# Nanobody design review: a Pseudomonadota carrier domain

A serine at the start of a helix, followed by a leucine, an aspartate and a phenylalanine, marked the site on this carrier domain-containing protein from Pseudomonadota.

Target sequence: MNANQISQIAASVLYLDDVSAIDTGKSLFKEYGMSSLDFVDFTYELKAAANKEFDPDQLWPINTMMNNPSFYAAGAWTDEGRAELVRLFDGHASVPTAPGAEELYALFSVGYVEHRLRAL

Starting nanobody (VHH): QVQLQESGGGLVQPGGSLRLSCAASGRTISRYDMGWFRQAPGKGREFVASISAIDGSTDYTDSVKGRFTISRDNAKNTMYLQMNNLKPEDTATYYCARFRPLSTEFTESNVAHWGQGTQVTVSS

The two are predicted to dock like this:
Amino acid sequence: MNANQISQIAASVLYLDDVSAIDTGKSLFKEYGMSSLDFVDFTYELKAAANKEFDPDQLWPINTMMNNPSFYAAGAWTDEGRAELVRLFDGHASVPTAPGAEELYALFSVGYVEHRLRAL
Amino acid sequence: QVQLQESGGGLVQPGGSLRLSCAASGRTISRYDMGWFRQAPGKGREFVASISAIDGSTDYTDSVKGRFTISRDNAKNTMYLQMNNLKPEDTATYYCARFRPLSTEFTESNVAHWGQGTQVTVSS
Repeated sequence: MNANQISQIAASVLYLDDVSAIDTGKSLFKEYGMSSLDFVDFTYELKAAANKEFDPDQLWPINTMMNNPSFYAAGAWTDEGRAELVRLFDGHASVPTAPGAEELYALFSVGYVEHRLRAL
Repeated sequence: QVQLQESGGGLVQPGGSLRLSCAASGRTISRYDMGWFRQAPGKGREFVASISAIDGSTDYTDSVKGRFTISRDNAKNTMYLQMNNLKPEDTATYYCARFRPLSTEFTESNVAHWGQGTQVTVSS
């Protein structure tokens, strides 16, 4: 799937009148207010359009990773956790040294989704 | 951009009641995980109550269970905290909060947007 197709789905799920309102580099969570329910709908439409099977936490695995003590412990990313973040965003974005949730959520863009779908 | 505005705070006697409101701008609050926190003088901000977008389930800190009720009115785009049988230890600034999507715990560290706060004072 390309960025234009992903943007059309995002605009539809977010009830935006015009797909041109989607900047493919801006966060669907932060800039466009995508909720948990919107994310579920978005994932469903992506799976159908791409004819692929994946779980929502494979599209955005941050919360699952933060619940895994091998990756995230005592309020900080472990070395293994950082390595997994770098792999997740490899070829799309650089990962800060000690990223907070706000910084990571800023990375969930149409560009990220296009990049991620190639790996799924 | 989302803005959250609390109202309904004030001075009340022990045993009294107040209803706090949190009016939201932008998309409907029914789609977001929402909650209330409070901060007493000289203390950190603590969780009071939450309501889940996905299934409407609620959670409360132990000290308010049975006395406080979180709810929302989707038509008014407003969340409420009904506070009954108020005690002096409930005195605090109360904040409404919108959690980041897909948060598994409704803790302070997972709040994406805070309201301005409204003061509740329980005093004889």

All structures and binding effects were computed, and none was tested experimentally. Numbering ran sequentially along each chain, without an antibody scheme.

Initially, the binder's CDR1 arginines faced target aspartates, while its CDR3 lay against target Phe29, Ser36, Phe39 and Tyr105. Each variant was built on the best design so far, called the template.

## R31T, D33I and L102I

R31T and D33I in CDR1, with L102I in CDR3, were predicted to be severely damaging. Binder Arg31 had paired with target Asp38 and Asp41, Asp33 had grazed target Ser36, and Leu102 had rested against target Ser36 and Phe39. The variant could not be placed reliably, leaving the cause unresolved.

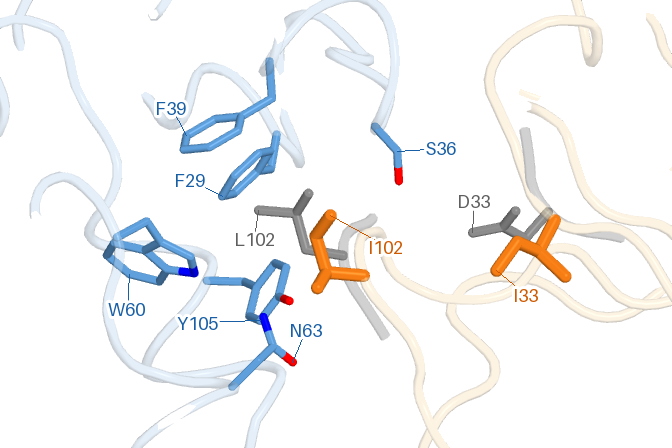
L102I and D33I overlaid on the template pose near target Ser36 and Phe39, with old side chains gray, new ones orange and target residues blue. Only one of the repeated predictions is pictured each time, with dashes for its possible hydrogen bonds; the discussion ignores those that don't recur across predictions.

## Y32L, D33Q and L102I

Combining Y32L and D33Q in CDR1 with L102I also greatly reduced predicted binding. Binder Tyr32 had touched target Ser35 and hydrogen-bonded to the Gly33 backbone. No dependable arrangement emerged. Both variants so far had replaced binder Asp33 and Leu102, so neither position could be singled out.

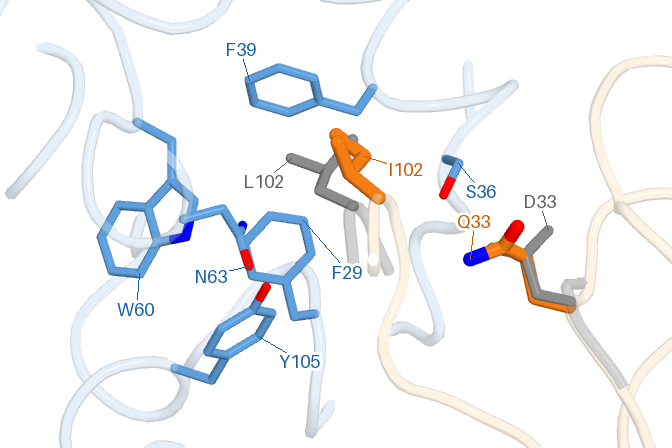
L102I and D33Q overlaid on the template pose near target Ser36, Phe39 and Asn63.

## R27S, R31F and L102F

With R27S and R31F in CDR1 and L102F in CDR3, the nanobody was far less likely to bind, by the model. Its placement was uncertain. Removing both arginines that had paired with target Asp38 may have mattered, as may the bulkier ring at binder position 102.

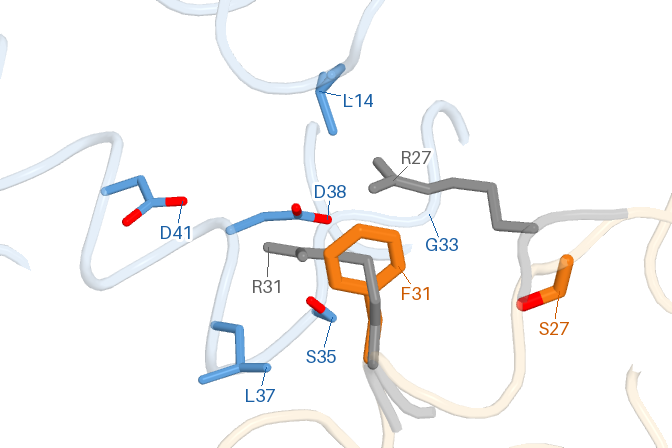
R31F and R27S overlaid on the template pose near target Leu37, Asp38 and Asp41.

## Y32T

Y32T alone was predicted to be highly damaging. Threonine was perhaps too short to replace tyrosine against target Gly33 and Ser35, though no trustworthy complex was available to confirm this.

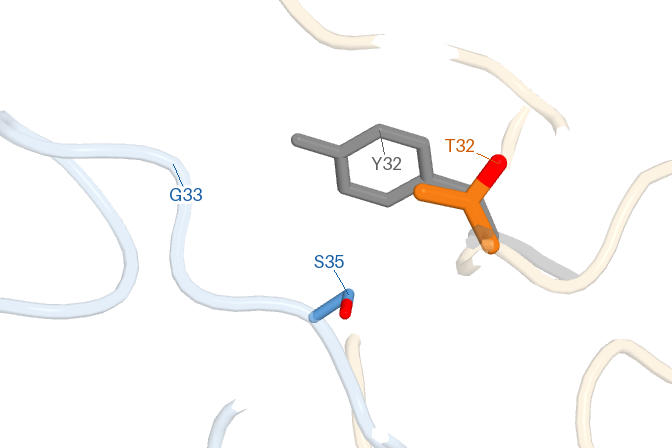
Y32T beside target Gly33 and Ser35.

## R100N

The CDR3 variant R100N was predicted to bind more weakly. Arginine had lain against target Ala101 and Tyr105 and formed a salt bridge with Glu102. Asparagine kept the Tyr105 contact and hydrogen-bonded to Glu102, but its shorter, neutral side chain probably covered too little surface.

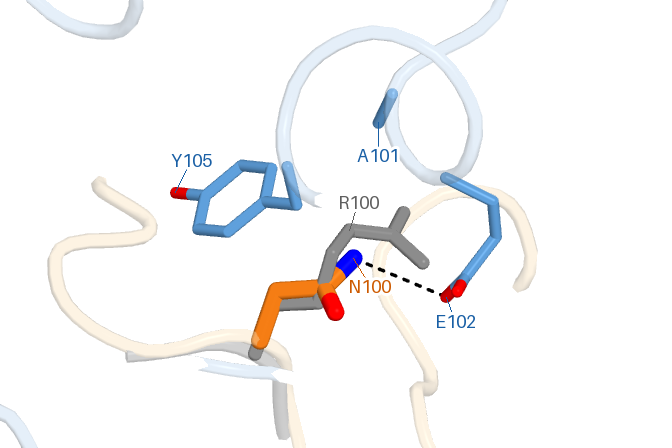
R100N beside target Ala101, Glu102 and Tyr105.

## R100W

R100W improved predicted binding and entered the template. Tryptophan gave up the salt bridge but touched target Ala101, Glu102 and Tyr105 and reached Phe29 and Lys30. A broad ring apparently suited these aromatic and aliphatic surfaces better than a positive charge did.

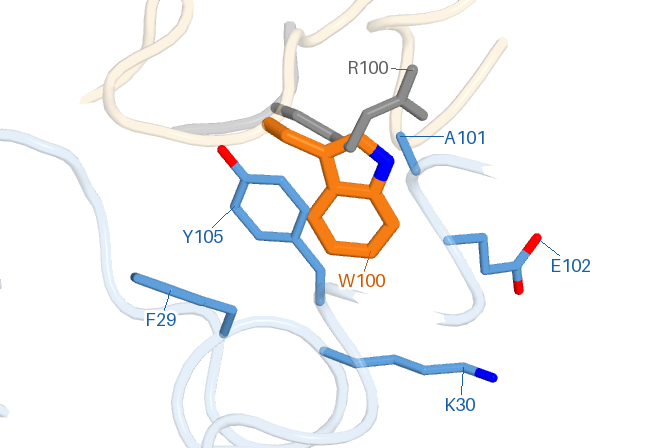
R100W among target Phe29, Lys30, Glu102 and Tyr105.

## E105V

E105V in CDR3 left predicted binding essentially unchanged and was not kept. Glutamate had made no persistent contact, and valine only brushed target Asn67, presumably burying little surface.

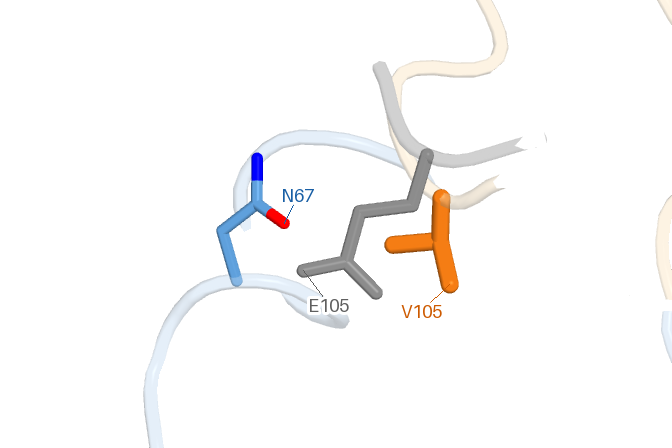
E105V near target Asn67.

## W100L

Predicted binding fell with W100L. Leucine still met target Ala101, Glu102 and Tyr105 but missed Phe29 and Lys30, suggesting that hydrophobicity could not substitute for tryptophan's reach.

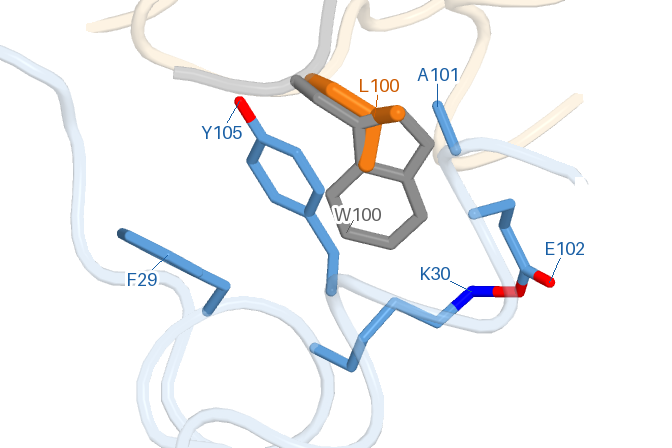
W100L among target Phe29, Lys30, Ala101 and Tyr105.

## R31Y, W100E and S109K

Together, R31Y, W100E and the CDR3 change S109K were predicted to be very damaging. Binder Tyr31 lost arginine's salt bridge to target Asp38 and scarcely reached Ser35. Binder Glu100 paired with target Lys30 and touched Tyr105, while Lys109 met target Met66 and Tyr72. These contacts apparently could not offset losing both arginine and tryptophan.

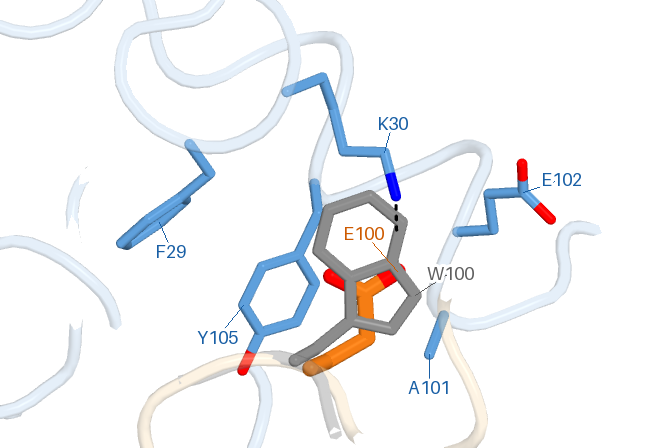
W100E near target Lys30, Glu102 and Tyr105.

## A53G, E105V and S109N

A53G in CDR2, with E105V and S109N in CDR3, was predicted to be advantageous, and all three were carried forward. Glycine, like alanine, skimmed target Leu37, and valine brushed target Asn67. Asparagine added faint contacts with target Tyr72 and Gly75. Such light touches did not explain the gain, although new hydrogen bonds elsewhere, including one from the binder's Pro101 backbone to target Asn63, suggested better-seated loops.

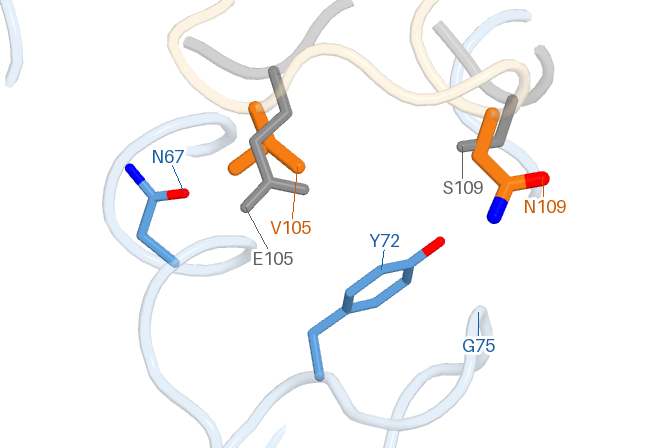
S109N and E105V near target Asn67, Tyr72 and Gly75.

## W100R, S103A and V105E

The CDR3 changes W100R, S103A and V105E sharply reduced predicted binding. Arginine regained its salt bridge to target Glu102 but lacked tryptophan's contact with Lys30. Alanine, like serine, hardly met target Asn63, and glutamate found no steady partner. Binder Pro101 also lost its contacts with target Ser36 and Asn63, so the cost may have been spread along the loop.

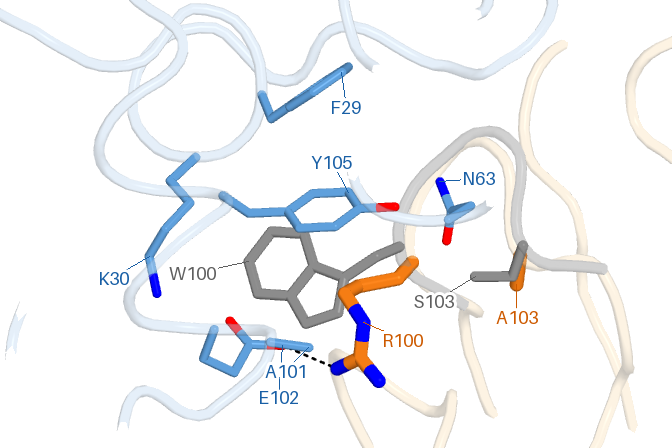
W100R and S103A near target Lys30, Asn63, Glu102 and Tyr105.

## Y32L

Y32L by itself was predicted to be tolerated, and the template stayed as it was. Leucine lost the hydrogen bond to target Gly33 and only grazed Ser35. That bond therefore seemed dispensable here. The contrast with Y32T could have reflected leucine's larger nonpolar side chain or the newer template.

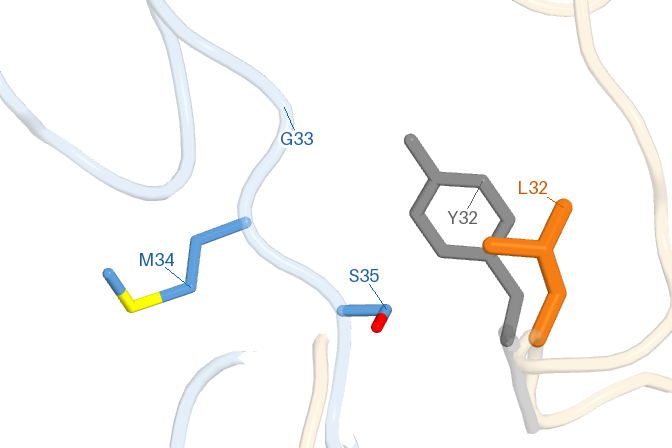
Y32L beside target Gly33, Met34 and Ser35.

## R31Y, Y32R and D33N

The adjacent CDR1 changes R31Y, Y32R and D33N made binding much less likely, by the model. The original residues had supplied salt bridges to target Asp38 and Asp41 and hydrogen bonds to Gly33, Ser35 and Ser36. No convincing complex formed, suggesting that an arginine one position along could not compensate.

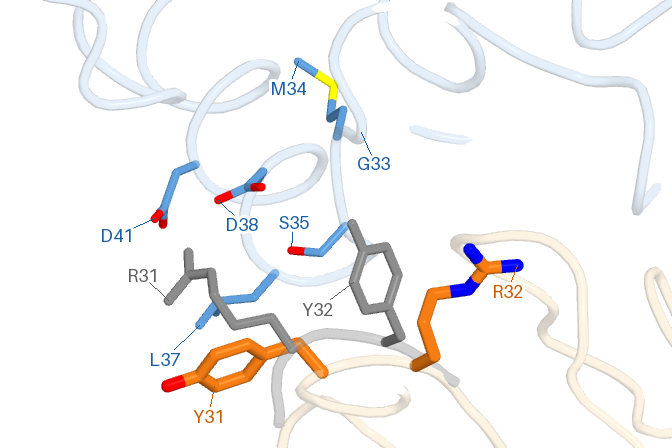
R31Y and Y32R near target Ser35, Asp38 and Asp41.

## I29L, D33N and S103T

The variant with I29L and D33N in CDR1 and S103T in CDR3 was predicted to bind far more weakly. Binder position 29 still had no steady contact, Asn33 kept a hydrogen bond to target Ser36, and Thr103 gained target Pro56 and Asp57. However, binder Arg27 lost its salt bridge, and the CDR3 backbone lost hydrogen bonds to target Ser36 and Tyr105. Those losses plausibly outweighed the local gains.

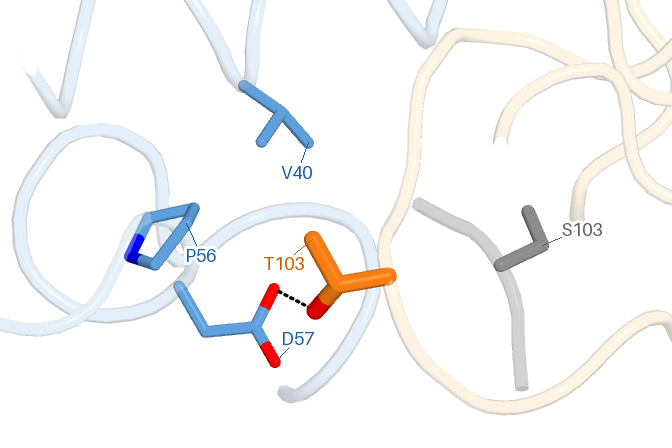
S103T near target Val40, Pro56 and Asp57, with the old binder overlaid on the new pose.

## D33N

In isolation, D33N reduced predicted binding. Aspartate's hydrogen bond to target Ser36 gave way to a glancing contact, and binder Arg27 lost its polar links, although Arg31 gained backbone bonds. A carboxylate may have held CDR1 in place better than a neutral amide.

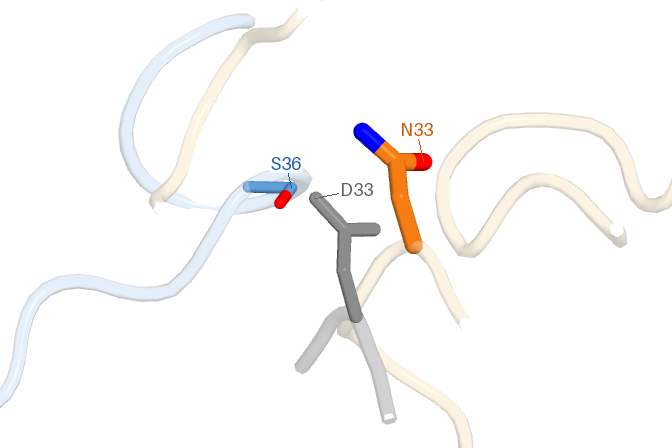
D33N beside target Ser36.

## R27Y, G53V and L102Q

With R27Y, G53V and L102Q, one in each CDR, the nanobody was predicted to bind more tightly and became the template. The pose shifted. Binder Tyr27 kept none of arginine's contacts, but Val53 settled against target Ser36 and Leu37, apparently filling space that glycine had left open.

Binder Gln102 lost the backbone bond to target Ser36 but kept that to Asn63, and lay along Phe39, Pro56 and Trp60. Its longer side chain may have suited this ring-lined patch. Binder Arg31 gained backbone bonds to target Ser36 and Leu37 while releasing Asp41, and binder Tyr32 and Asp33 lost their hydrogen bonds. No single change could be credited.

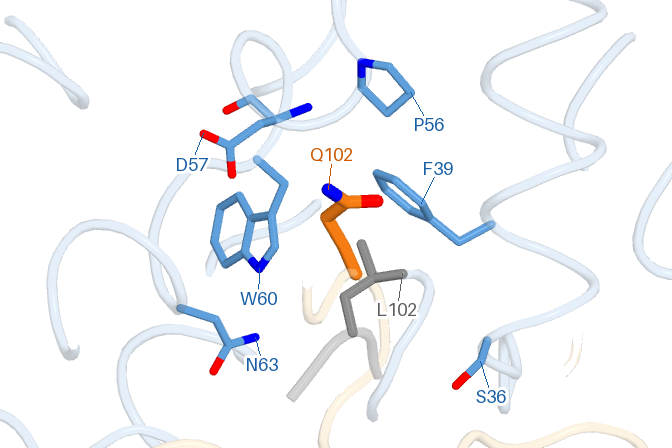
L102Q among target Phe39, Pro56, Trp60 and Asn63.

## R27Y, A53V, R100W, L102Q, E105V and S109N combined

The best design carried these six changes and was predicted to bind far more tightly than the starting nanobody, through a confidently modeled interface.

Final sequence: QVQLQESGGGLVQPGGSLRLSCAASGYTISRYDMGWFRQAPGKGREFVASISVIDGSTDYTDSVKGRFTISRDNAKNTMYLQMNNLKPEDTATYYCARFWPQSTVFTENNVAHWGQGTQVTVSS

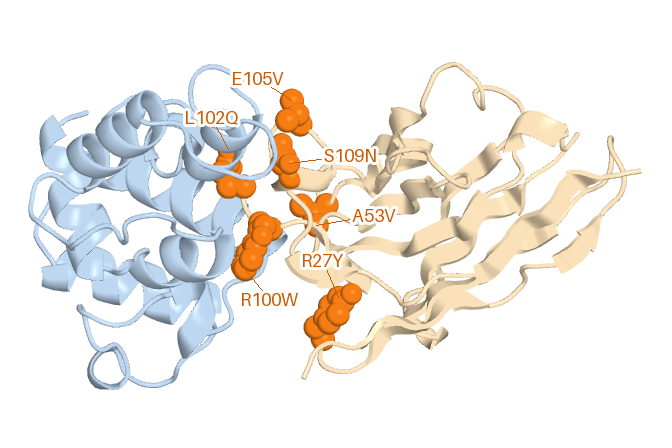
The final complex, with the target pale blue, the binder pale orange and changed side chains as orange spheres.

The predictions favored a binder that surrounded target Ser35 through Phe39. Binder Arg31 supplied a positive charge for target Asp38, and Val53 a compact nonpolar group for target Leu37. In CDR3, the best-supported preference was a large aromatic at position 100, against target Ala101, Glu102 and Tyr105. Binder Pro101 and the long, neutral Gln102 combined packing with backbone bonds to target Asn63. Further along, binder Val105, Thr107 and Asn110 gathered around target Asn67, and Asn109 met target Tyr72.

The predictions disfavored asparagine or leucine at binder position 100, threonine at 32 and asparagine at 33. Replacing Arg31 always accompanied large predicted losses, though it was never tried alone.